Mutating a nanobody against an IrrE N-terminal-like domain

A glutamate, set in a helix with one histidine just before it and another a turn beyond, is the most distinctive residue of this site. It belongs to an IrrE N-terminal-like domain-containing protein from Bacillaceae, shown here as what may be a single domain.

Target sequence: MLPNKVKVVGIEYKVIEKDVVEINGNLNYSGGCFHREAEIQVRKDASKDRKEQIFIHELVHAILNEAGYDNHEEEMVERFGIVLHQVLKDNDLQFINKHKHLSTP

Starting nanobody: QVQLVESGGGLVQAGGSLRLSCAASGITVRFAEMAWYRQDPGKQRALVARIDFDGNTEYDDSVKGRFTISRDNAKNTVHLQMNSLKPEDTAVYYCNAGRLYRIPDYWGQGTQVTVSS

Residues are numbered sequentially along each chain, with no antibody numbering scheme. Every structure here, and every gain, loss or tie, is a computational estimate rather than a measurement. Each round mutates the running best, which at first is the starting nanobody.

Round 1. The predicted outcome of Phe31 to Leu, in CDR1, is a loss of engagement with the target. The phenylalanine rests against the target's Arg79, Ile82 and Val83, and with leucine the complex cannot be modelled reliably. A smaller side chain may cover this helical patch less well, and Phe31 stays.

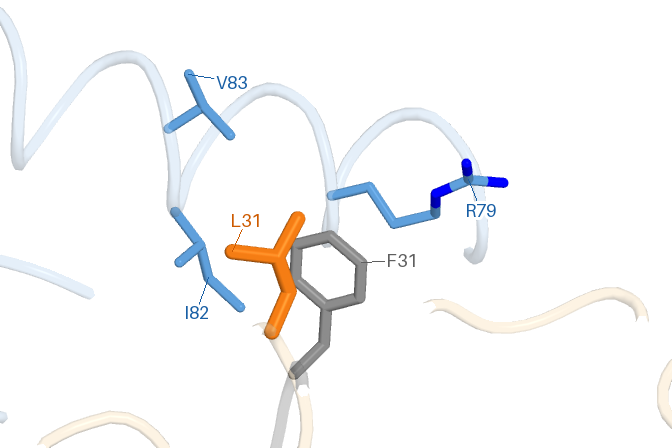
Phe31 to Leu beside Arg79, Ile82 and Val83, with the old side chain gray, the new one orange and target residues blue. Throughout, dashed lines are the polar contacts of just the one model drawn; the text goes by what most predictions agree on, which may be fewer bonds.

Round 2. Relative to the running best, Thr28 to Arg in CDR1 is predicted to weaken the association. The threonine hydrogen-bonds to the target's Arg79, while the mutant has no dependable placement. Setting one long, positive side chain beside another is plausibly unfavorable, and the mutation is dropped.

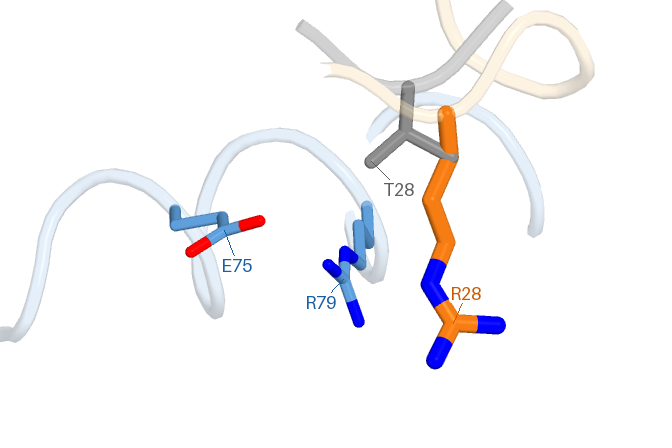
Thr28 to Arg, with the target's Glu75 and Arg79.

Round 3. Tyr101 to Ser, in CDR3, is modelled as probably tighter than the running best. The tyrosine lies against the target's Tyr29, His57 and Glu74. Serine gives up that packing, keeps the main-chain hydrogen bond with Ser30, and hydrogen-bonds to Glu74 and Glu78. This acidic spot seems to value a well-placed hydrogen-bond donor above an aromatic ring. Ser101 is carried forward.

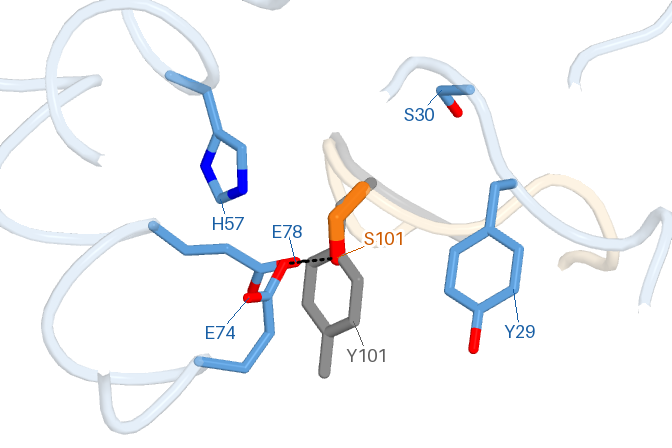
Tyr101 to Ser, with the target's Tyr29, Ser30, His57, Glu74 and Glu78.

Round 4. The computed outcome of Phe53 to Trp, in CDR2, is a large loss. The phenylalanine nestles against the target's Arg50, Gln53 and Ile82, and the tryptophan variant yields no trustworthy complex. The space between these helices may be too narrow for a double ring, so Phe53 remains.

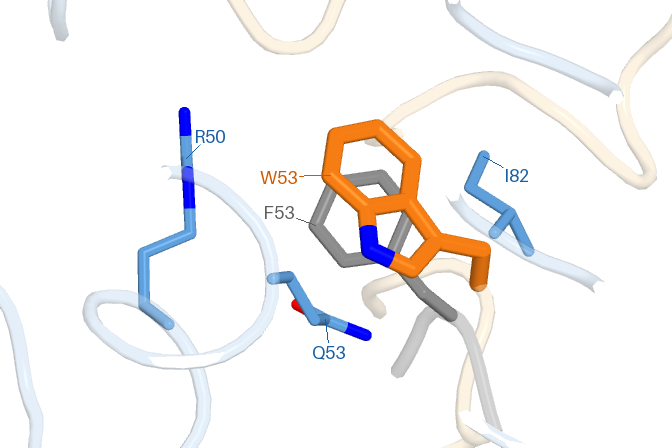
Phe53 to Trp, with the target's Arg50, Gln53 and Ile82.

Round 5. Against the running best, Asp54 to Phe in CDR2 is predicted to weaken the association greatly. The aspartate hydrogen-bonds to the target's Gln53, leans on Gln86 and forms a salt bridge with Lys89. Phenylalanine leaves the binding geometry uncertain. Its rigid bulk may fit poorly here, and it is not kept.

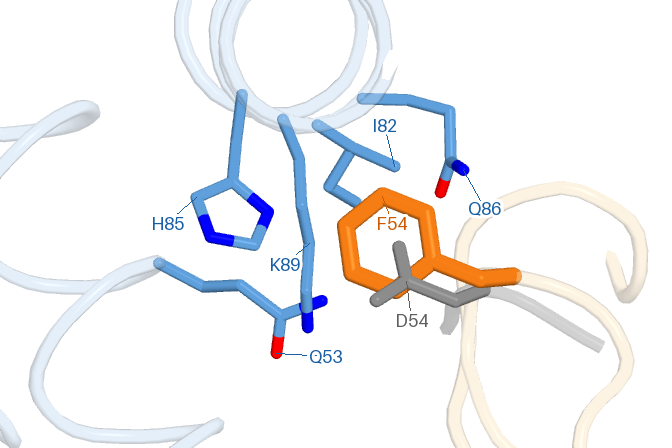
Asp54 to Phe, laid onto the earlier design's pose, with the target's Gln53, Ile82, His85, Gln86 and Lys89.

Round 6. Gly98 to Ser with Pro104 to Glu, both in CDR3, is expected to bind more tightly. Gly98 has no consistent contact, and serine only grazes the target's Arg50. Glu104 turns the proline's packing against the target's Asn28 into a hydrogen bond, while the nanobody's Asp54 stops leaning on Gln86. The new bond or altered loop flexibility could be responsible, and both mutations go forward.

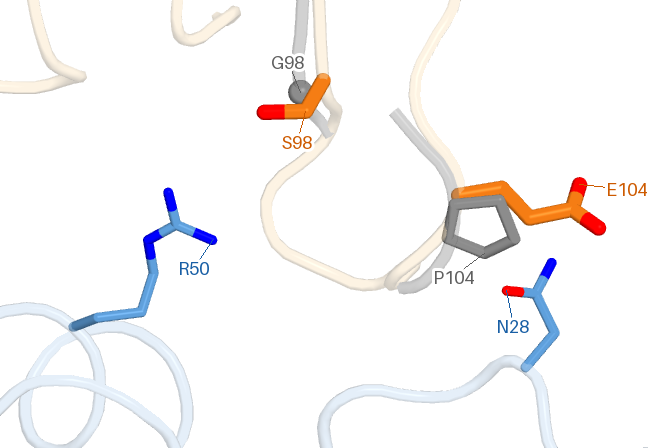
Pro104 to Glu and Gly98 to Ser, with the target's Asn28 and Arg50.

Round 7. For Asp54 to Gln, Leu100 to Val, Arg102 to Glu and Ile103 to Trp together, the predicted outcome is an improvement. Gln54 keeps the hydrogen bond to the target's Gln53 and adds bonds to His85 and the backbone of Ile82 and Gln86. Val100 still sits against Gln53 and Ile54, but trades Arg50 and Glu78 for His57 and Ile82. Glu102 exchanges the arginine's packing on Tyr29 for a main-chain bond to Arg50.

Where isoleucine lies against Asn28 and Arg43, Trp103 spreads across Ser30, Arg43, Asp45, Ala46 and Arg50. The broader coverage may outweigh what disappears elsewhere, including the salt bridge from the nanobody's Glu33 to Arg50 and the new bond from Glu104. No single mutation can be credited, and all four are adopted.

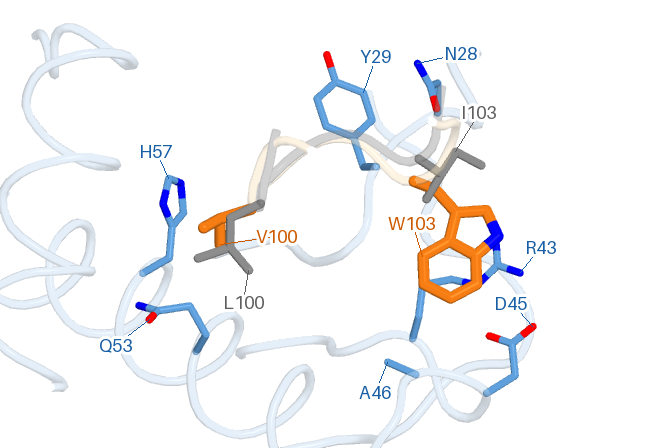
Leu100 to Val and Ile103 to Trp, with the target's Asn28, Tyr29, Arg43, Asp45, Ala46, Gln53 and His57.

Round 8. Relative to the running best, Arg30 to Tyr, Phe31 to Leu, Phe53 to Tyr and Ser101 to Gly are computed to weaken the association sharply. No reliable complex emerges. The nanobody's Arg30 only brushes the target, but both phenylalanines meet its Ile82, and glycine removes the hydroxyl available to Glu74 and Glu78. Leu31 already fares worse alone, though any of the others could contribute. The set is discarded.

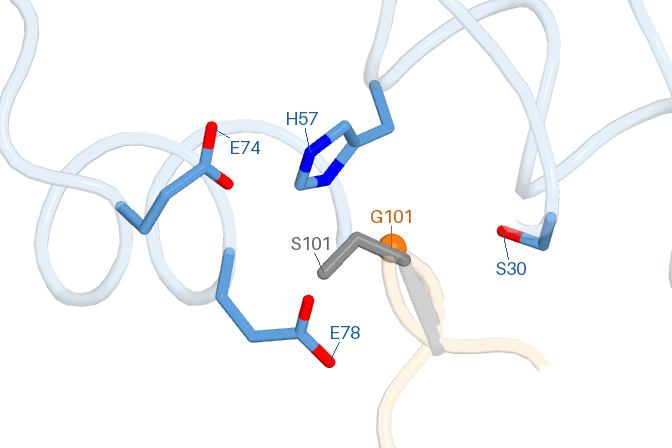
Ser101 to Gly, with the target's Ser30, His57, Glu74 and Glu78.

Round 9. Phe31 to Trp with Glu102 to Lys is modelled as probably looser. Trp31 keeps the target's Arg79 and Ile82 and also reaches Val83, while Lys102 retains the main-chain bond to Arg50. Elsewhere, the nanobody's Arg99 gains a salt bridge with Glu78, but Thr28 loses its bond to Arg79, and Gln54 swaps its bonds to Gln53 and Ile82 for one to Gln86. The larger ring may disturb its neighbors, or lysine may be unwelcome near Arg50. Neither is retained.

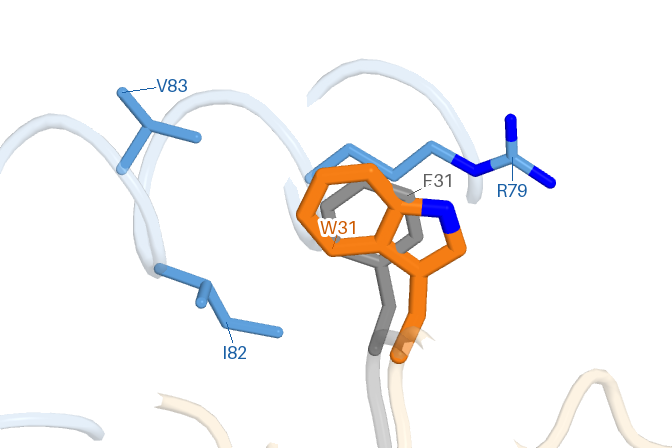
Phe31 to Trp, with the target's Arg79, Ile82 and Val83.

Round 10. The expected outcome of Gln54 to Leu with Ser101 to Arg is improved engagement. Leu54 forfeits the glutamine's hydrogen bonds and lies against the target's His85, Gln86 and Lys89. Arg101 keeps the main-chain bonds with Ser30, runs along Tyr29, His57 and Glu74, and replaces the serine's bonds to Glu74 and Glu78 with salt bridges to Glu74 and Glu58, the histidine-flanked glutamate. A long, positive side chain plausibly suits this acidic pocket, though leucine may share the credit. Both enter the running best.

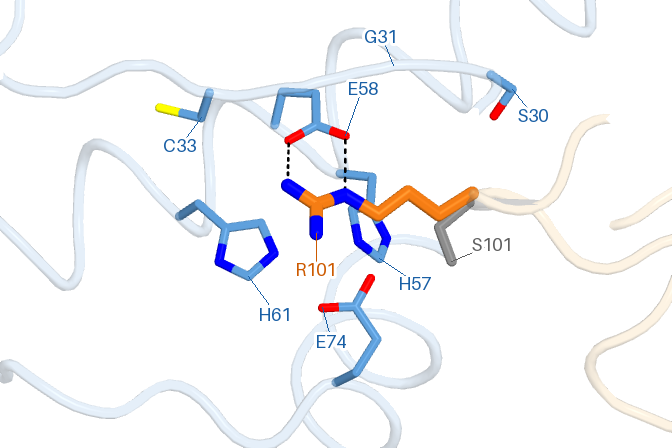
Ser101 to Arg, with the target's Ser30, Gly31, Cys33, His57, Glu58, His61 and Glu74.

Round 11. Compared with the running best, Glu102 to Asn with Trp103 to Ile is predicted to weaken the association. Asn102 keeps the bond to the target's Arg50 and adds one to the backbone of Asn28. Ile103 touches Asn28, Tyr29, Ser30 and Arg43, but falls short of Asp45, Ala46 and Arg50, which tryptophan covers. That lost surface is a likely cause, and the pair is set aside.

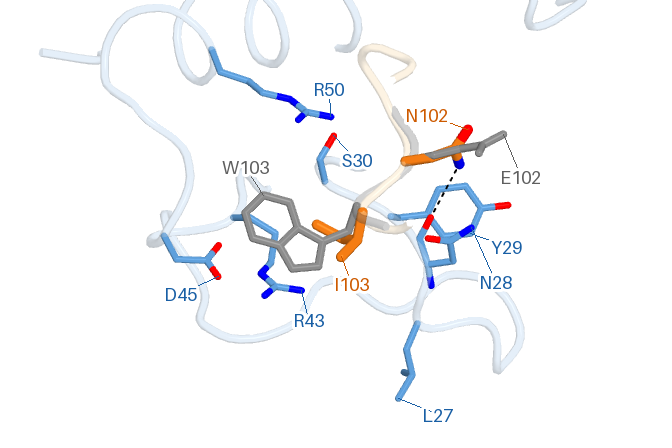
Trp103 to Ile and Glu102 to Asn, with the target's Leu27, Asn28, Tyr29, Ser30, Arg43, Asp45 and Arg50.

Round 12. Leu54 to Tyr, Arg101 to Trp, Glu102 to Arg and Trp103 to Ile are together modelled as much looser. Tyr54 gains the target's Gln53 and Ile82 and a hydrogen bond to His85, but leaves Lys89. Trp101 occupies the acidic pocket without the salt bridges. Arg102 loses the bond to Arg50, and Ile103 again covers less than tryptophan. The added aromatic packing apparently cannot repay these losses, and none is kept.

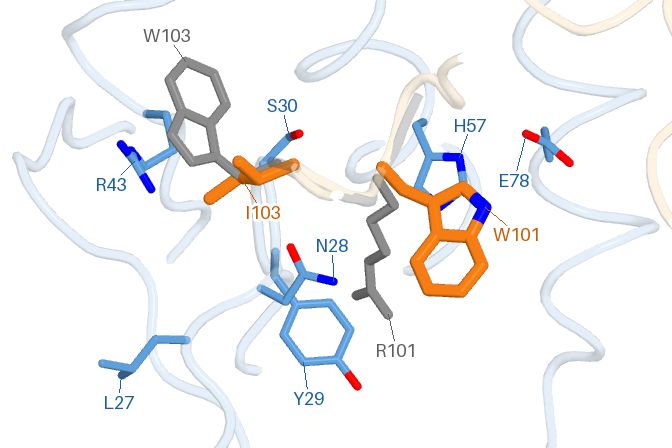
Arg101 to Trp and Trp103 to Ile, with the target's Leu27, Asn28, Tyr29, Ser30, Arg43, His57 and Glu78.

Round 13. The computed outcome of Leu54 to Asp, restoring the starting residue, is a loss. Aspartate regains the salt bridge with the target's Lys89 and stays against Gln86, but loses the leucine's contact with His85. Moderately sized nonpolar packing seems worth more here than a charge pair, perhaps because water competes for the charges. Leu54 stays.

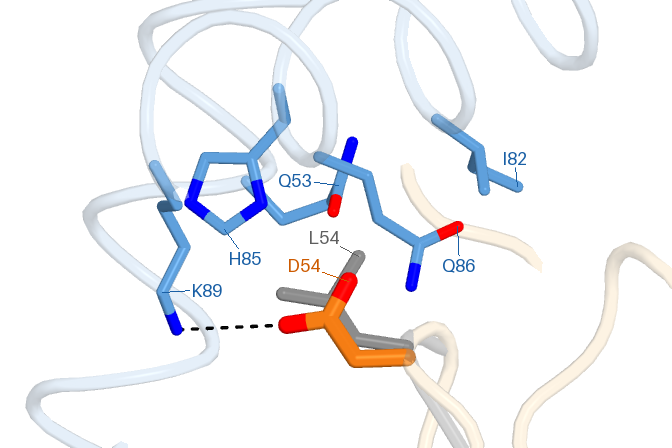
Leu54 to Asp, with the target's Gln53, Ile82, His85, Gln86 and Lys89.

Round 14. Relative to the running best, Thr28 to Ser, Val100 to Ile, Arg101 to Tyr and Glu102 to Asp are predicted to weaken the association greatly. Ser28 loses the bond to the target's Arg79, and Tyr101 cannot make the salt bridges to Glu58 and Glu74. Ile100 adds contact with Glu78, while Asp102 keeps the bond to Arg50. The nanobody's Phe31 also slips off Ile82, and Phe53 shifts from Gln53 toward Arg79. With so much moving, the blame cannot be divided, and all four are dropped.

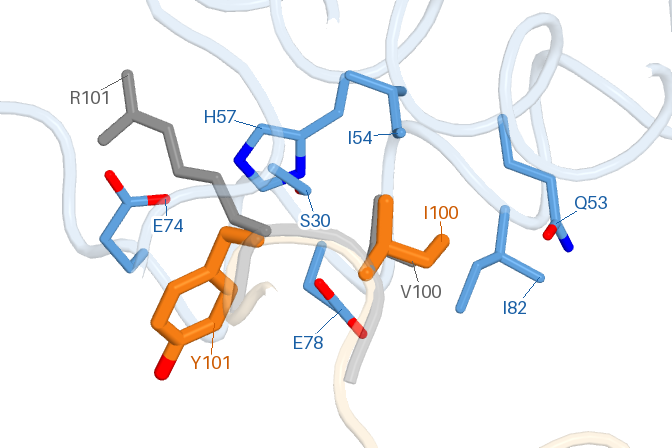
Arg101 to Tyr and Val100 to Ile, with the target's Ser30, Gln53, Ile54, His57, Glu74, Glu78 and Ile82.

Round 15. Arg101 to Glu with Trp103 to Asn is expected to bind more loosely. Glu101 hydrogen-bonds to the target's His57, but puts negative charge beside Glu58 and Glu74, where arginine forms salt bridges. Asn103 keeps the main-chain bonds to Asn28, yet rests only against Asn28 and Tyr29. Repulsion and lost coverage could both contribute, so the running best stands.

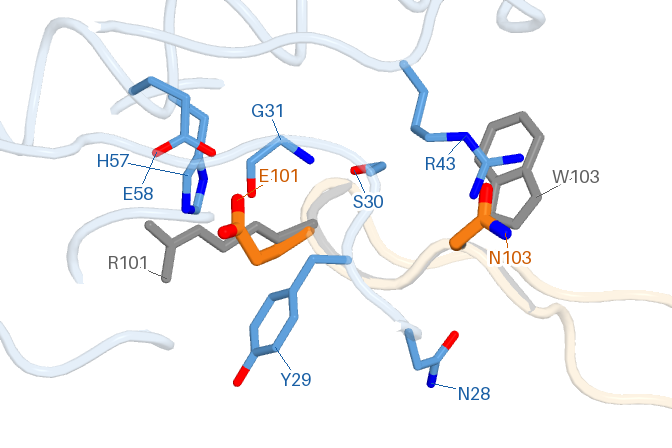
Arg101 to Glu and Trp103 to Asn, with the target's Asn28, Tyr29, Ser30, Gly31, Arg43, His57 and Glu58.

Round 16. The predicted outcome of Glu102 to Gln is essentially no change. Both residues bond to the target's Arg50 through their own main chain, which suggests that the negative charge contributes little. Glu102 remains.

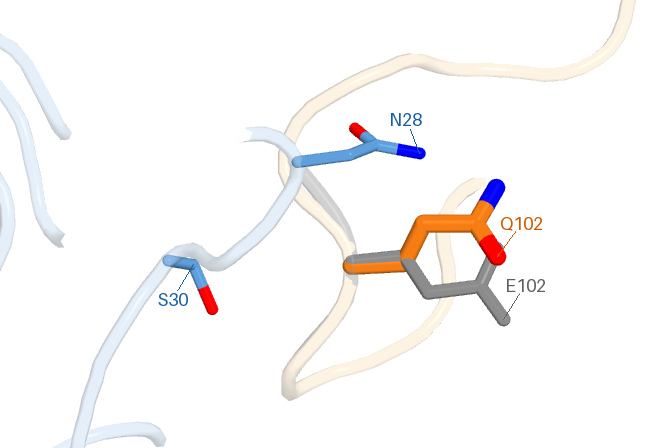
Glu102 to Gln, with the target's Asn28 and Ser30.

Round 17. Against the running best, Thr28 to Ile with Glu104 to Ile is computed to weaken the association. Lacking a hydroxyl, Ile28 merely skims the target's Glu75 and Arg79. Ile104 still touches the target's Asn28, but its main-chain bond there disappears, as does one from Trp103. These lost hydrogen bonds may explain the decline, and neither mutation is adopted.

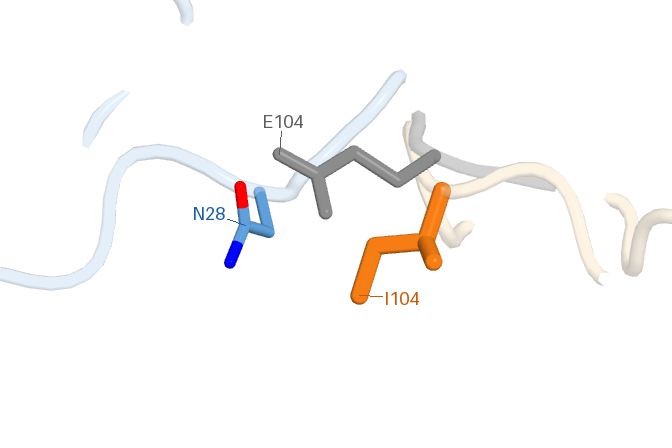
Glu104 to Ile, with the target's Asn28.

The best design overall is the one from round 10, with a confidently modelled interface and far better predicted binding than the start. It carries Leu54, Ser98, Val100, Arg101, Glu102, Trp103 and Glu104.

Final nanobody: QVQLVESGGGLVQAGGSLRLSCAASGITVRFAEMAWYRQDPGKQRALVARIDFLGNTEYDDSVKGRFTISRDNAKNTVHLQMNSLKPEDTAVYYCNASRVREWEDYWGQGTQVTVSS

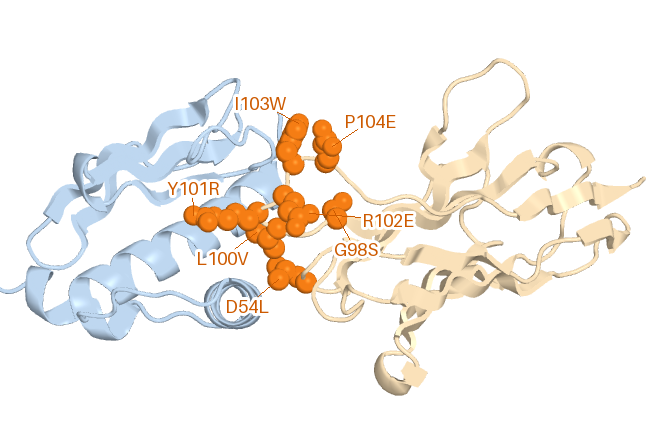
The whole final complex, with the target pale blue, the nanobody pale orange and side chains that differ from the start as orange spheres.

The predictions favor a CDR3 whose main chain bonds to the target's Asn28, Ser30 and Arg50. From that footing, Val100 offers a compact nonpolar group to Ile54, His57 and Ile82, Arg101 brings positive charge to Glu58 and Glu74, and Trp103 lays a broad ring over Arg43, Asp45, Ala46 and Arg50. These three arrive alongside other mutations, so their individual worth is inferred. Position 102 accepts glutamate or glutamine.

Along the target's helix from Arg79 to Lys89, the predictions favor threonine at nanobody position 28 to bond with Arg79, phenylalanines at 31 and 53 against Ile82, and leucine at 54 against His85, Gln86 and Lys89. They argue against replacing Thr28, resizing either phenylalanine, placing an aromatic ring at 54, putting an aromatic or acidic residue at 101, or shrinking Trp103.